# Reviewing a helical minibinder against a LAGLIDADG protein

The binder covers a largely hydrophobic surface formed by the target's C-terminal helix, the strand just before it, a neighboring helix end and loop, and the tip of the N-terminus. The target is a homing endonuclease LAGLIDADG domain-containing protein from Oscillospiraceae, and the sequence used may be one domain of it. Every structure and every judgment of binding here comes from computation, with no experimental measurement behind it.

Target sequence: MKMNKEVCSFMNTISYIMRSDGYYLLHVSKKDDVNRHKILAGYYDDKYVYFIPSVVIAANDMVSFAEKERKVNMQRVLRQLARWSFIKSTKHKSGEVRYRLEKRIGKTRYRYITFHKNIFLIWIAKEMLGWV

Starting binder sequence: SRRLLAQAAKQVKVFRKILAIRANTPPGDPAAEKRVRKLKRKFKRLMEQFEDIMEEELRAQEQ

The binder is a two-helix protein of 63 residues, so any higher residue number belongs to the target. On binder helix 1, Leu5, Ala8, Gln11, Val12 and Phe15 follow the target from His116 to Leu129. On helix 2, Phe43 and Phe50 meet the target's C-terminal helix, while Met54 and Leu58 reach the region around Trp84.

Each step mutates the reference, meaning the best design so far, and is compared with it. The starting binder is the first reference.

## The edges of the covered surface

Step 1 introduces Glu51Asp in helix 2, and the predicted effect is neutral. Glu51 rests against the target's Met1, hydrogen-bonds to its backbone and forms a salt bridge with Lys126. Aspartate keeps the charge but is one methylene shorter, and only grazes the target's Met1, while binder Met47 picks up Ile122. The polar links appear dispensable, or their loss is offset. The reference keeps Glu51.

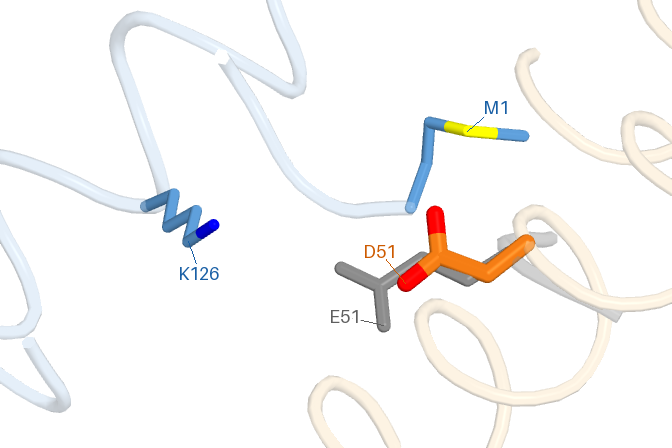
Glu51Asp beside the target's Met1 and Lys126, with the old side chain in gray, the new one in orange and target residues in blue. Dashes in these pictures mark polar contacts in a single prediction; some don't hold up in repeat predictions, and the text doesn't count them.

With Phe15Leu in helix 1, step 2, predicted affinity increases. The phenyl ring spans Ala125, Met128 and Leu129, whereas leucine touches only Ala125. Binder Met47 gains Lys126, but Ala8 leaves Ile122, and the hydrogen bonds from Arg22 and Lys40 to the backbone of Val132 and Leu129, respectively, disappear. The contacts alone do not explain the gain, though a smaller hydrophobic side chain may let the helices settle more comfortably. This design becomes the reference.

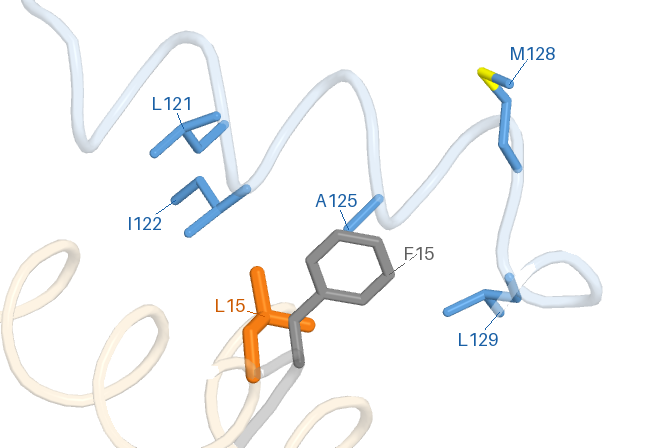
Phe15Leu with the target's Leu121, Ile122, Ala125, Met128 and Leu129.

Step 3, Ala9Pro in helix 1, leaves predicted affinity about where it was. Both residues merely brush Asn118. Elsewhere, binder Ser1 forms a main-chain hydrogen bond with Arg83, Ser1 and Leu4 meet Trp84, and Leu58 loses Arg83. Proline usually strains a helix, so the new N-terminal contacts may be balancing a cost. It is not carried forward.

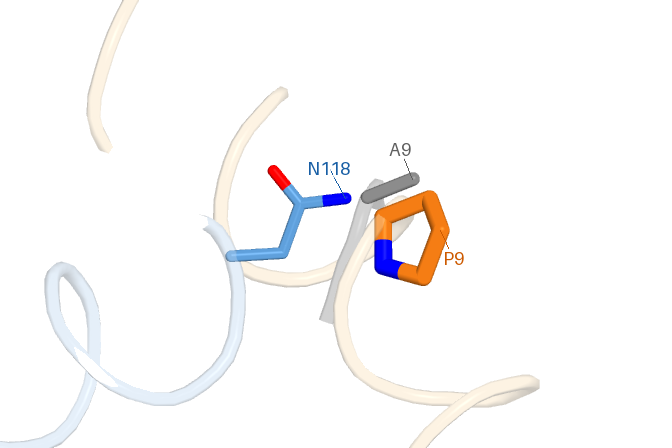
Ala9Pro next to the target's Asn118.

## Helix 2 over the target's C-terminal end

Step 4 makes Phe43Lys, and the predicted effect is strongly negative. In the reference, Phe43 lies against Ile122 and Ala125. With lysine, the model no longer places the binder reliably, so there are no new contacts to interpret. A flexible, charged side chain is probably a poor substitute for a ring on this nonpolar surface. Phe43 stays.

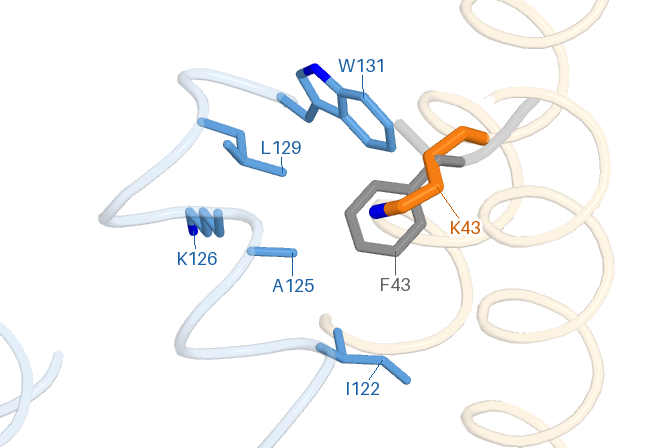
Phe43Lys with the target's Ile122, Ala125, Lys126, Leu129 and Trp131.

Phe43Val, in step 5, is likewise far inferior by the score, and again yields no dependable binding geometry. Valine is uncharged, so charge cannot be the common cause. It is also short and less favorable in a helix. Together, the two substitutions suggest that covering Ile122 and Ala125 takes a large nonpolar surface like that of phenylalanine, which the reference retains.

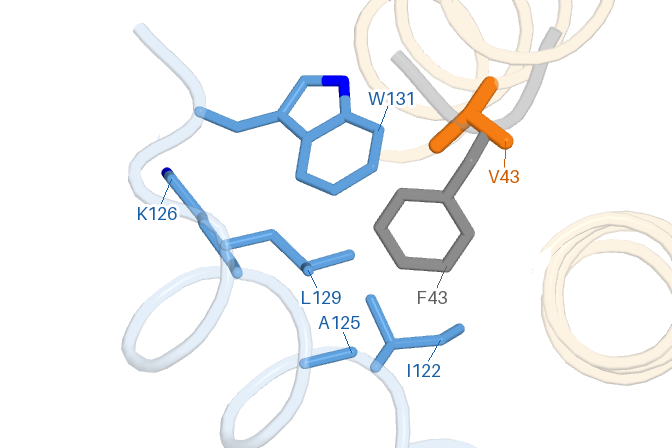
Phe43Val with the target's Ile122, Ala125, Lys126, Leu129 and Trp131.

In step 6, Lys40Arg has no appreciable effect on predicted affinity. Lys40 has no persistent partner in the current reference. Arginine lies against Trp131 and hydrogen-bonds to the backbone of Gly130 and Trp131. Bonds at an exposed chain end compete with water, which may be why they add so little. The mutation is set aside.

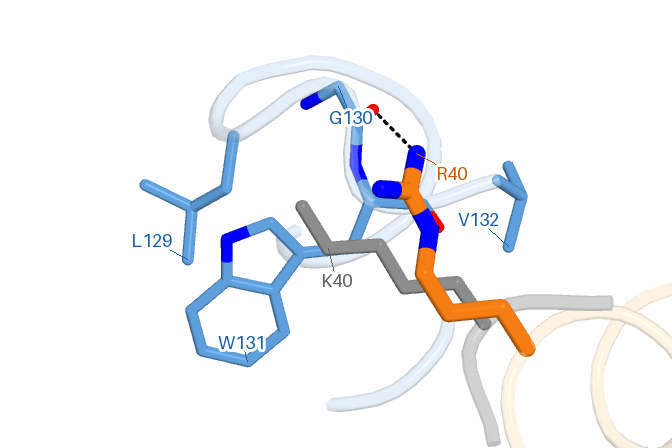
Lys40Arg near the target's Leu129, Gly130, Trp131 and Val132.

## Around Asn118 and the two N-termini

Ala8Trp, step 7, is predicted to destabilize the complex severely. The methyl group of Ala8 sits against Asn118 and Ile119, and with tryptophan there the binder's position becomes uncertain. Helix 1 probably passes too close to the target here to accommodate an indole ring. Ala8 remains.

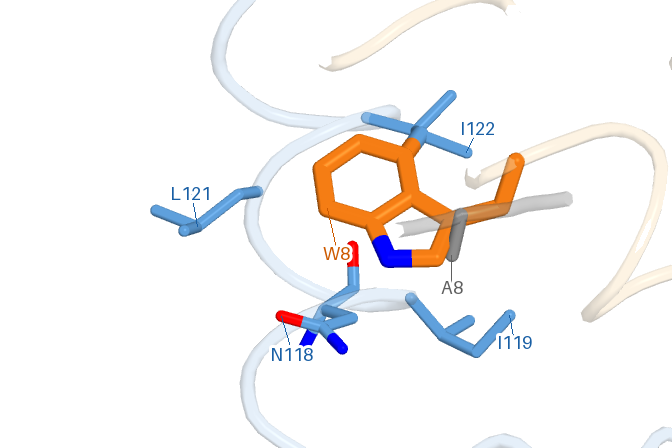
Ala8Trp with the target's Asn118, Ile119, Leu121 and Ile122.

Step 8 changes the binder's first residue, Ser1Glu, and the design is about level with the reference by the score. Serine makes only glancing contact with Ser85, whereas glutamate hydrogen-bonds to His116. Holding a mobile terminus in place may cost about as much as the bond returns. Ser1 is kept.

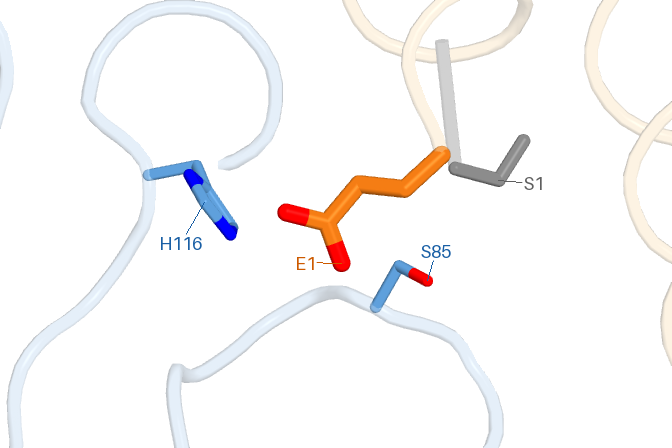
Ser1Glu near the target's Ser85 and His116.

Step 9 is Glu55Asp in helix 2, and the predicted effect is positive. Glu55 skims the target's Met1, and Asp55 is in similarly light contact with the target's Met1 and Lys2. The clearer changes lie elsewhere: binder Leu4 gains Trp84, Leu5 gains Ser85 and Ala8 recovers Ile122, while Met54 loses the target's Met1 and Leu58 loses Arg83. The benefit may come from a shift that seats helix 1 better, since the aspartate itself touches so little. The reference now carries Phe15Leu and Glu55Asp.

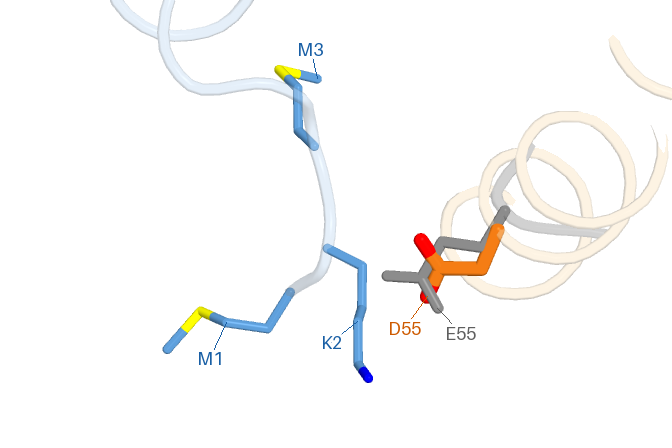
Glu55Asp with the target's Met1, Lys2 and Met3, with the old binder laid onto the new pose.

Predicted affinity decreases in step 10, with Val12Tyr. Val12 contacts Asn118, and tyrosine extends to Leu121 as well. Binder Leu15 also gains Leu121, and Arg22 and Lys40 reach Val132, but Ala8 comes away from Asn118 and Ile122. The larger ring may prop helix 1 off the surface where it previously fitted closely. The reference is unchanged.

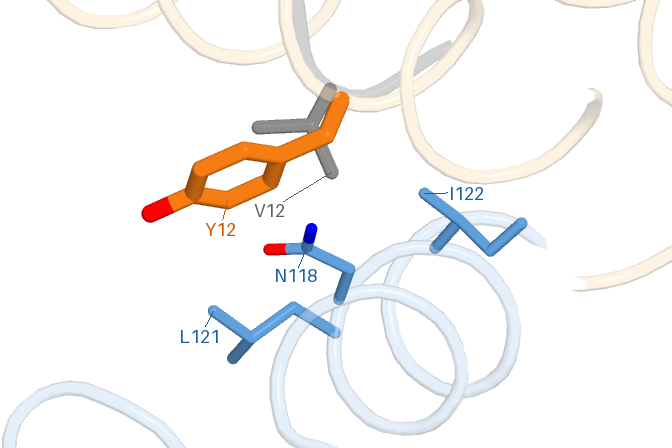
Val12Tyr with the target's Asn118, Leu121 and Ile122.

## The Trp84 pocket and the length of helix 1

Step 11 brings Met54Lys in helix 2, and predicted affinity decreases sharply. Met54 nestles among the target's Met3, Trp84, Phe86 and Trp123, and has a backbone hydrogen bond with Trp84. Lysine retains only its nonpolar contact with Trp84. Binder Met47 gains Ile122, but the helix 1 contacts acquired in step 9 are lost. Although the two side chains are similar in length, this aromatic pocket appears to suit a neutral thioether much better than a charged amine. Met54 stays.

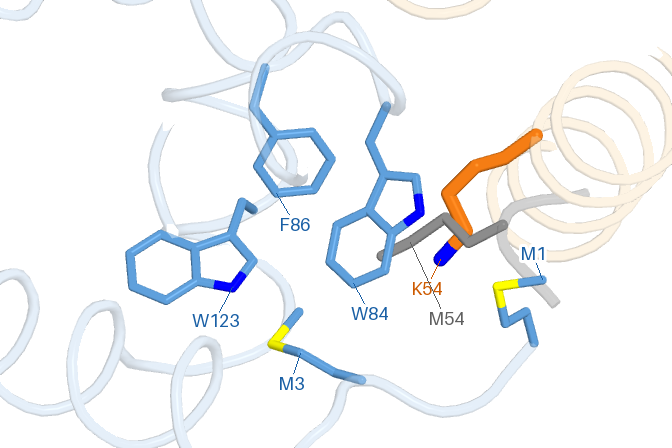
Met54Lys among the target's Met1, Met3, Trp84, Phe86 and Trp123.

For Val12Ala, step 12, the predicted effect is negligible. Alanine still touches Asn118, while binder Leu15 gains Leu121 and Ala8 loses Ile122. Read with step 10, this suggests that position 12 tolerates a smaller side chain more readily than a bulky one. The reference keeps valine.

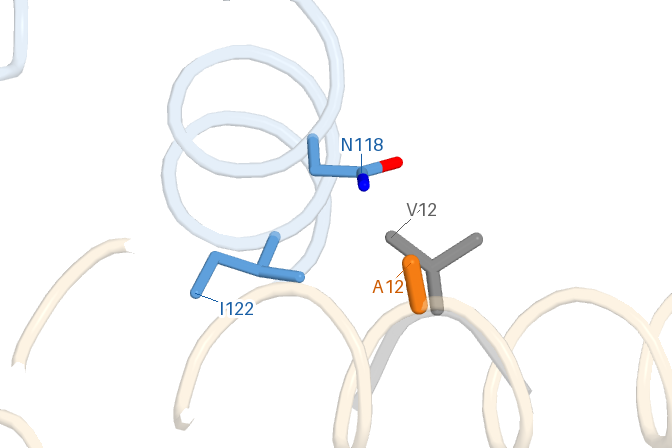
Val12Ala with the target's Asn118 and Ile122.

Arg22Tyr, step 13, is predicted to destabilize the complex greatly. Arg22, late in helix 1, has no lasting target contact in the reference, and tyrosine only brushes Trp131. Binder Phe43 gains Val132, while Leu5 loses Ser85, Ala8 loses Ile122 and Met47 loses Trp123. The local contacts do not account for so large a drop, which may reflect a disturbance of the whole binder's seating. The mutation is dropped.

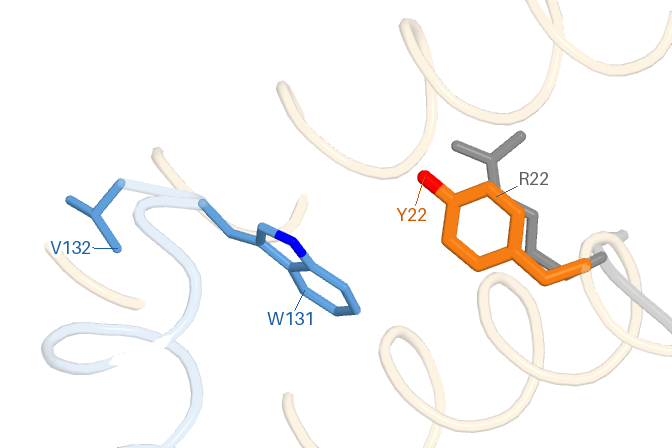
Arg22Tyr near the target's Trp131 and Val132.

## From Trp131 back to Phe86

Step 14 combines Leu19Gly in helix 1 with Met47Trp in helix 2, and the pair is superior by the score. Position 19 has no stable contact with the target before or after. Met47 touches Trp123 and Lys126, and tryptophan keeps these while adding Ile122 and Trp131. Binder Phe43 gains Lys126, although Ala8 loses Ile119 and Ile122, and the Glu51 salt bridge to Lys126 breaks. A broad ring filling this largely nonpolar hollow is a plausible explanation, but neither mutation is tested alone, so the credit cannot be assigned. Both enter the reference.

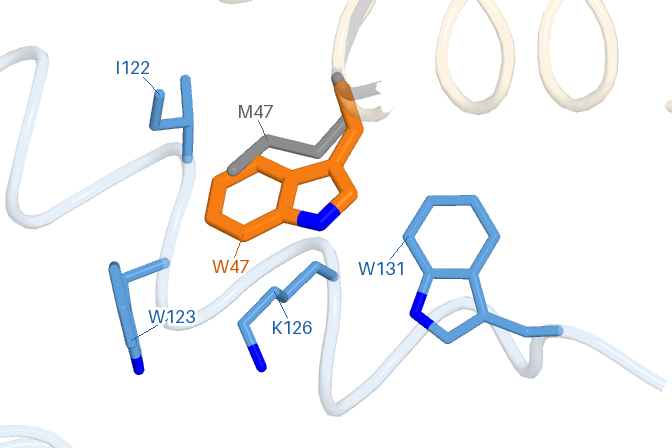
Met47Trp with the target's Ile122, Trp123, Lys126 and Trp131.

The predicted effect of step 15, Lys40Val with Lys44Val, is negative. In the reference, Lys40 now leans on Leu129 and Lys44 on Trp131, whereas both valines contact Trp131. Binder Trp47 gains the target's Met1 and Val132, and Ala8 regains Ile119. However, Ser1 loses its main-chain hydrogen bond with Trp84, Leu4 leaves Trp84 and Leu5 leaves Ser85. Short, branched side chains may weaken helix 2 or draw the binder toward Trp131 at the expense of its other end. Their separate effects are unknown, and neither is kept.

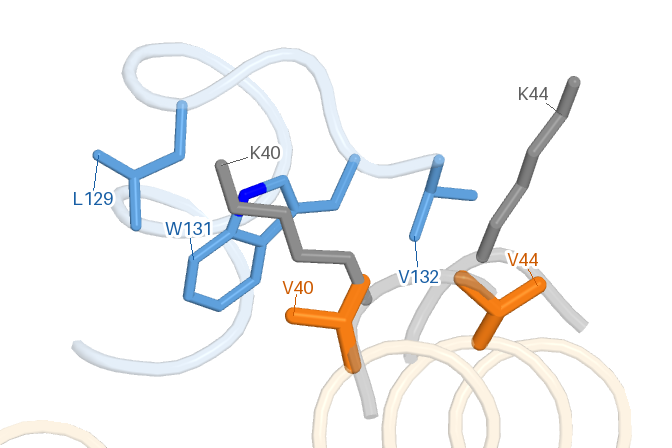
Lys40Val and Lys44Val with the target's Leu129, Trp131 and Val132.

Step 16 pairs Leu4Tyr with Phe50Tyr, and predicted affinity decreases by a wide margin. Leu4 contacts Trp84, and Tyr4 adds Ser85. Tyr50 keeps the phenylalanine's contacts with Phe86, Ile119 and Ile122, and adds a hydrogen bond to the Trp84 backbone. Binder Ala8 regains Ile119 and Gln61 hydrogen-bonds to Arg83, but Ser1 loses its bond to Trp84 and Leu5 loses Ser85. Burying a hydroxyl at position 50 or crowding the binder's N-terminus could each be costly, and this step cannot tell them apart. Both mutations are discarded.

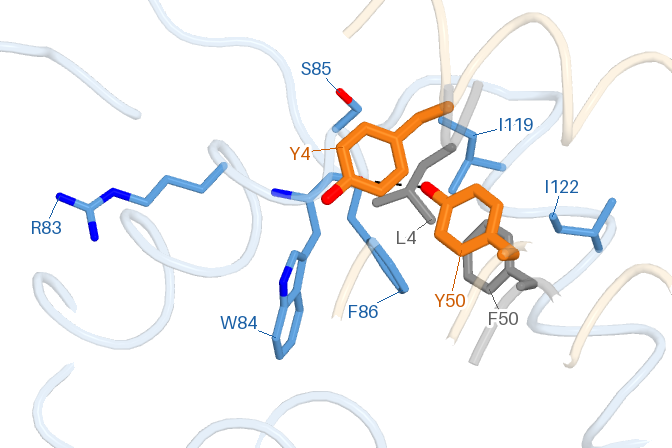
Leu4Tyr and Phe50Tyr with the target's Arg83, Trp84, Ser85, Phe86, Ile119 and Ile122.

## What this surface asks of a binder

The best design overall is the reference from step 14, which carries Phe15Leu, Leu19Gly, Met47Trp and Glu55Asp. It is far superior to the starting binder by the score, and its interface is predicted with confidence.

Final binder sequence: SRRLLAQAAKQVKVLRKIGAIRANTPPGDPAAEKRVRKLKRKFKRLWEQFEDIMDEELRAQEQ

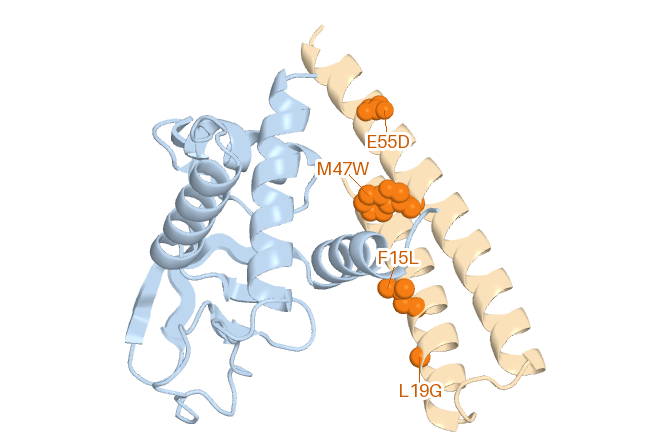
The final complex, with the target in pale blue, the binder in pale orange and the side chains that differ from the start as orange spheres.

The predictions favor a row of large, nonpolar side chains on binder helix 2. Phe43 covers Ile122, Ala125, Lys126, Leu129 and Trp131, and Met54 fits among Trp84, Phe86 and Trp123. These have the most direct support, since single substitutions at either position are heavily penalized. Between them, Trp47 bridges Ile122, Trp123, Lys126 and Trp131, and Phe50 meets Phe86, Ile119 and Ile122, though both are tested only in paired mutations.

On helix 1, the predictions favor modest size: alanine at position 8 and valine or alanine at 12 against Asn118, and leucine over phenylalanine at 15 against Ala125. Aspartate is preferred to glutamate at 55, beside the target's Met1. Contacts from binder Ser1, Leu4 and Leu5 to Trp84 and Ser85 appear worth preserving, as several inferior designs lose some of them.

The predictions argue against lysine at 43 or 54, valine at 43, bulky rings at 8 or 12, and tyrosine at 22, as well as the valine pair at 40 and 44 and the tyrosine pair at 4 and 50. Extra hydrogen bonds at the rim, from position 1 or 40, bring no clear predicted gain. Above all, the models favor a close, nonpolar fit along the target's C-terminal helix and into the pocket by Trp84.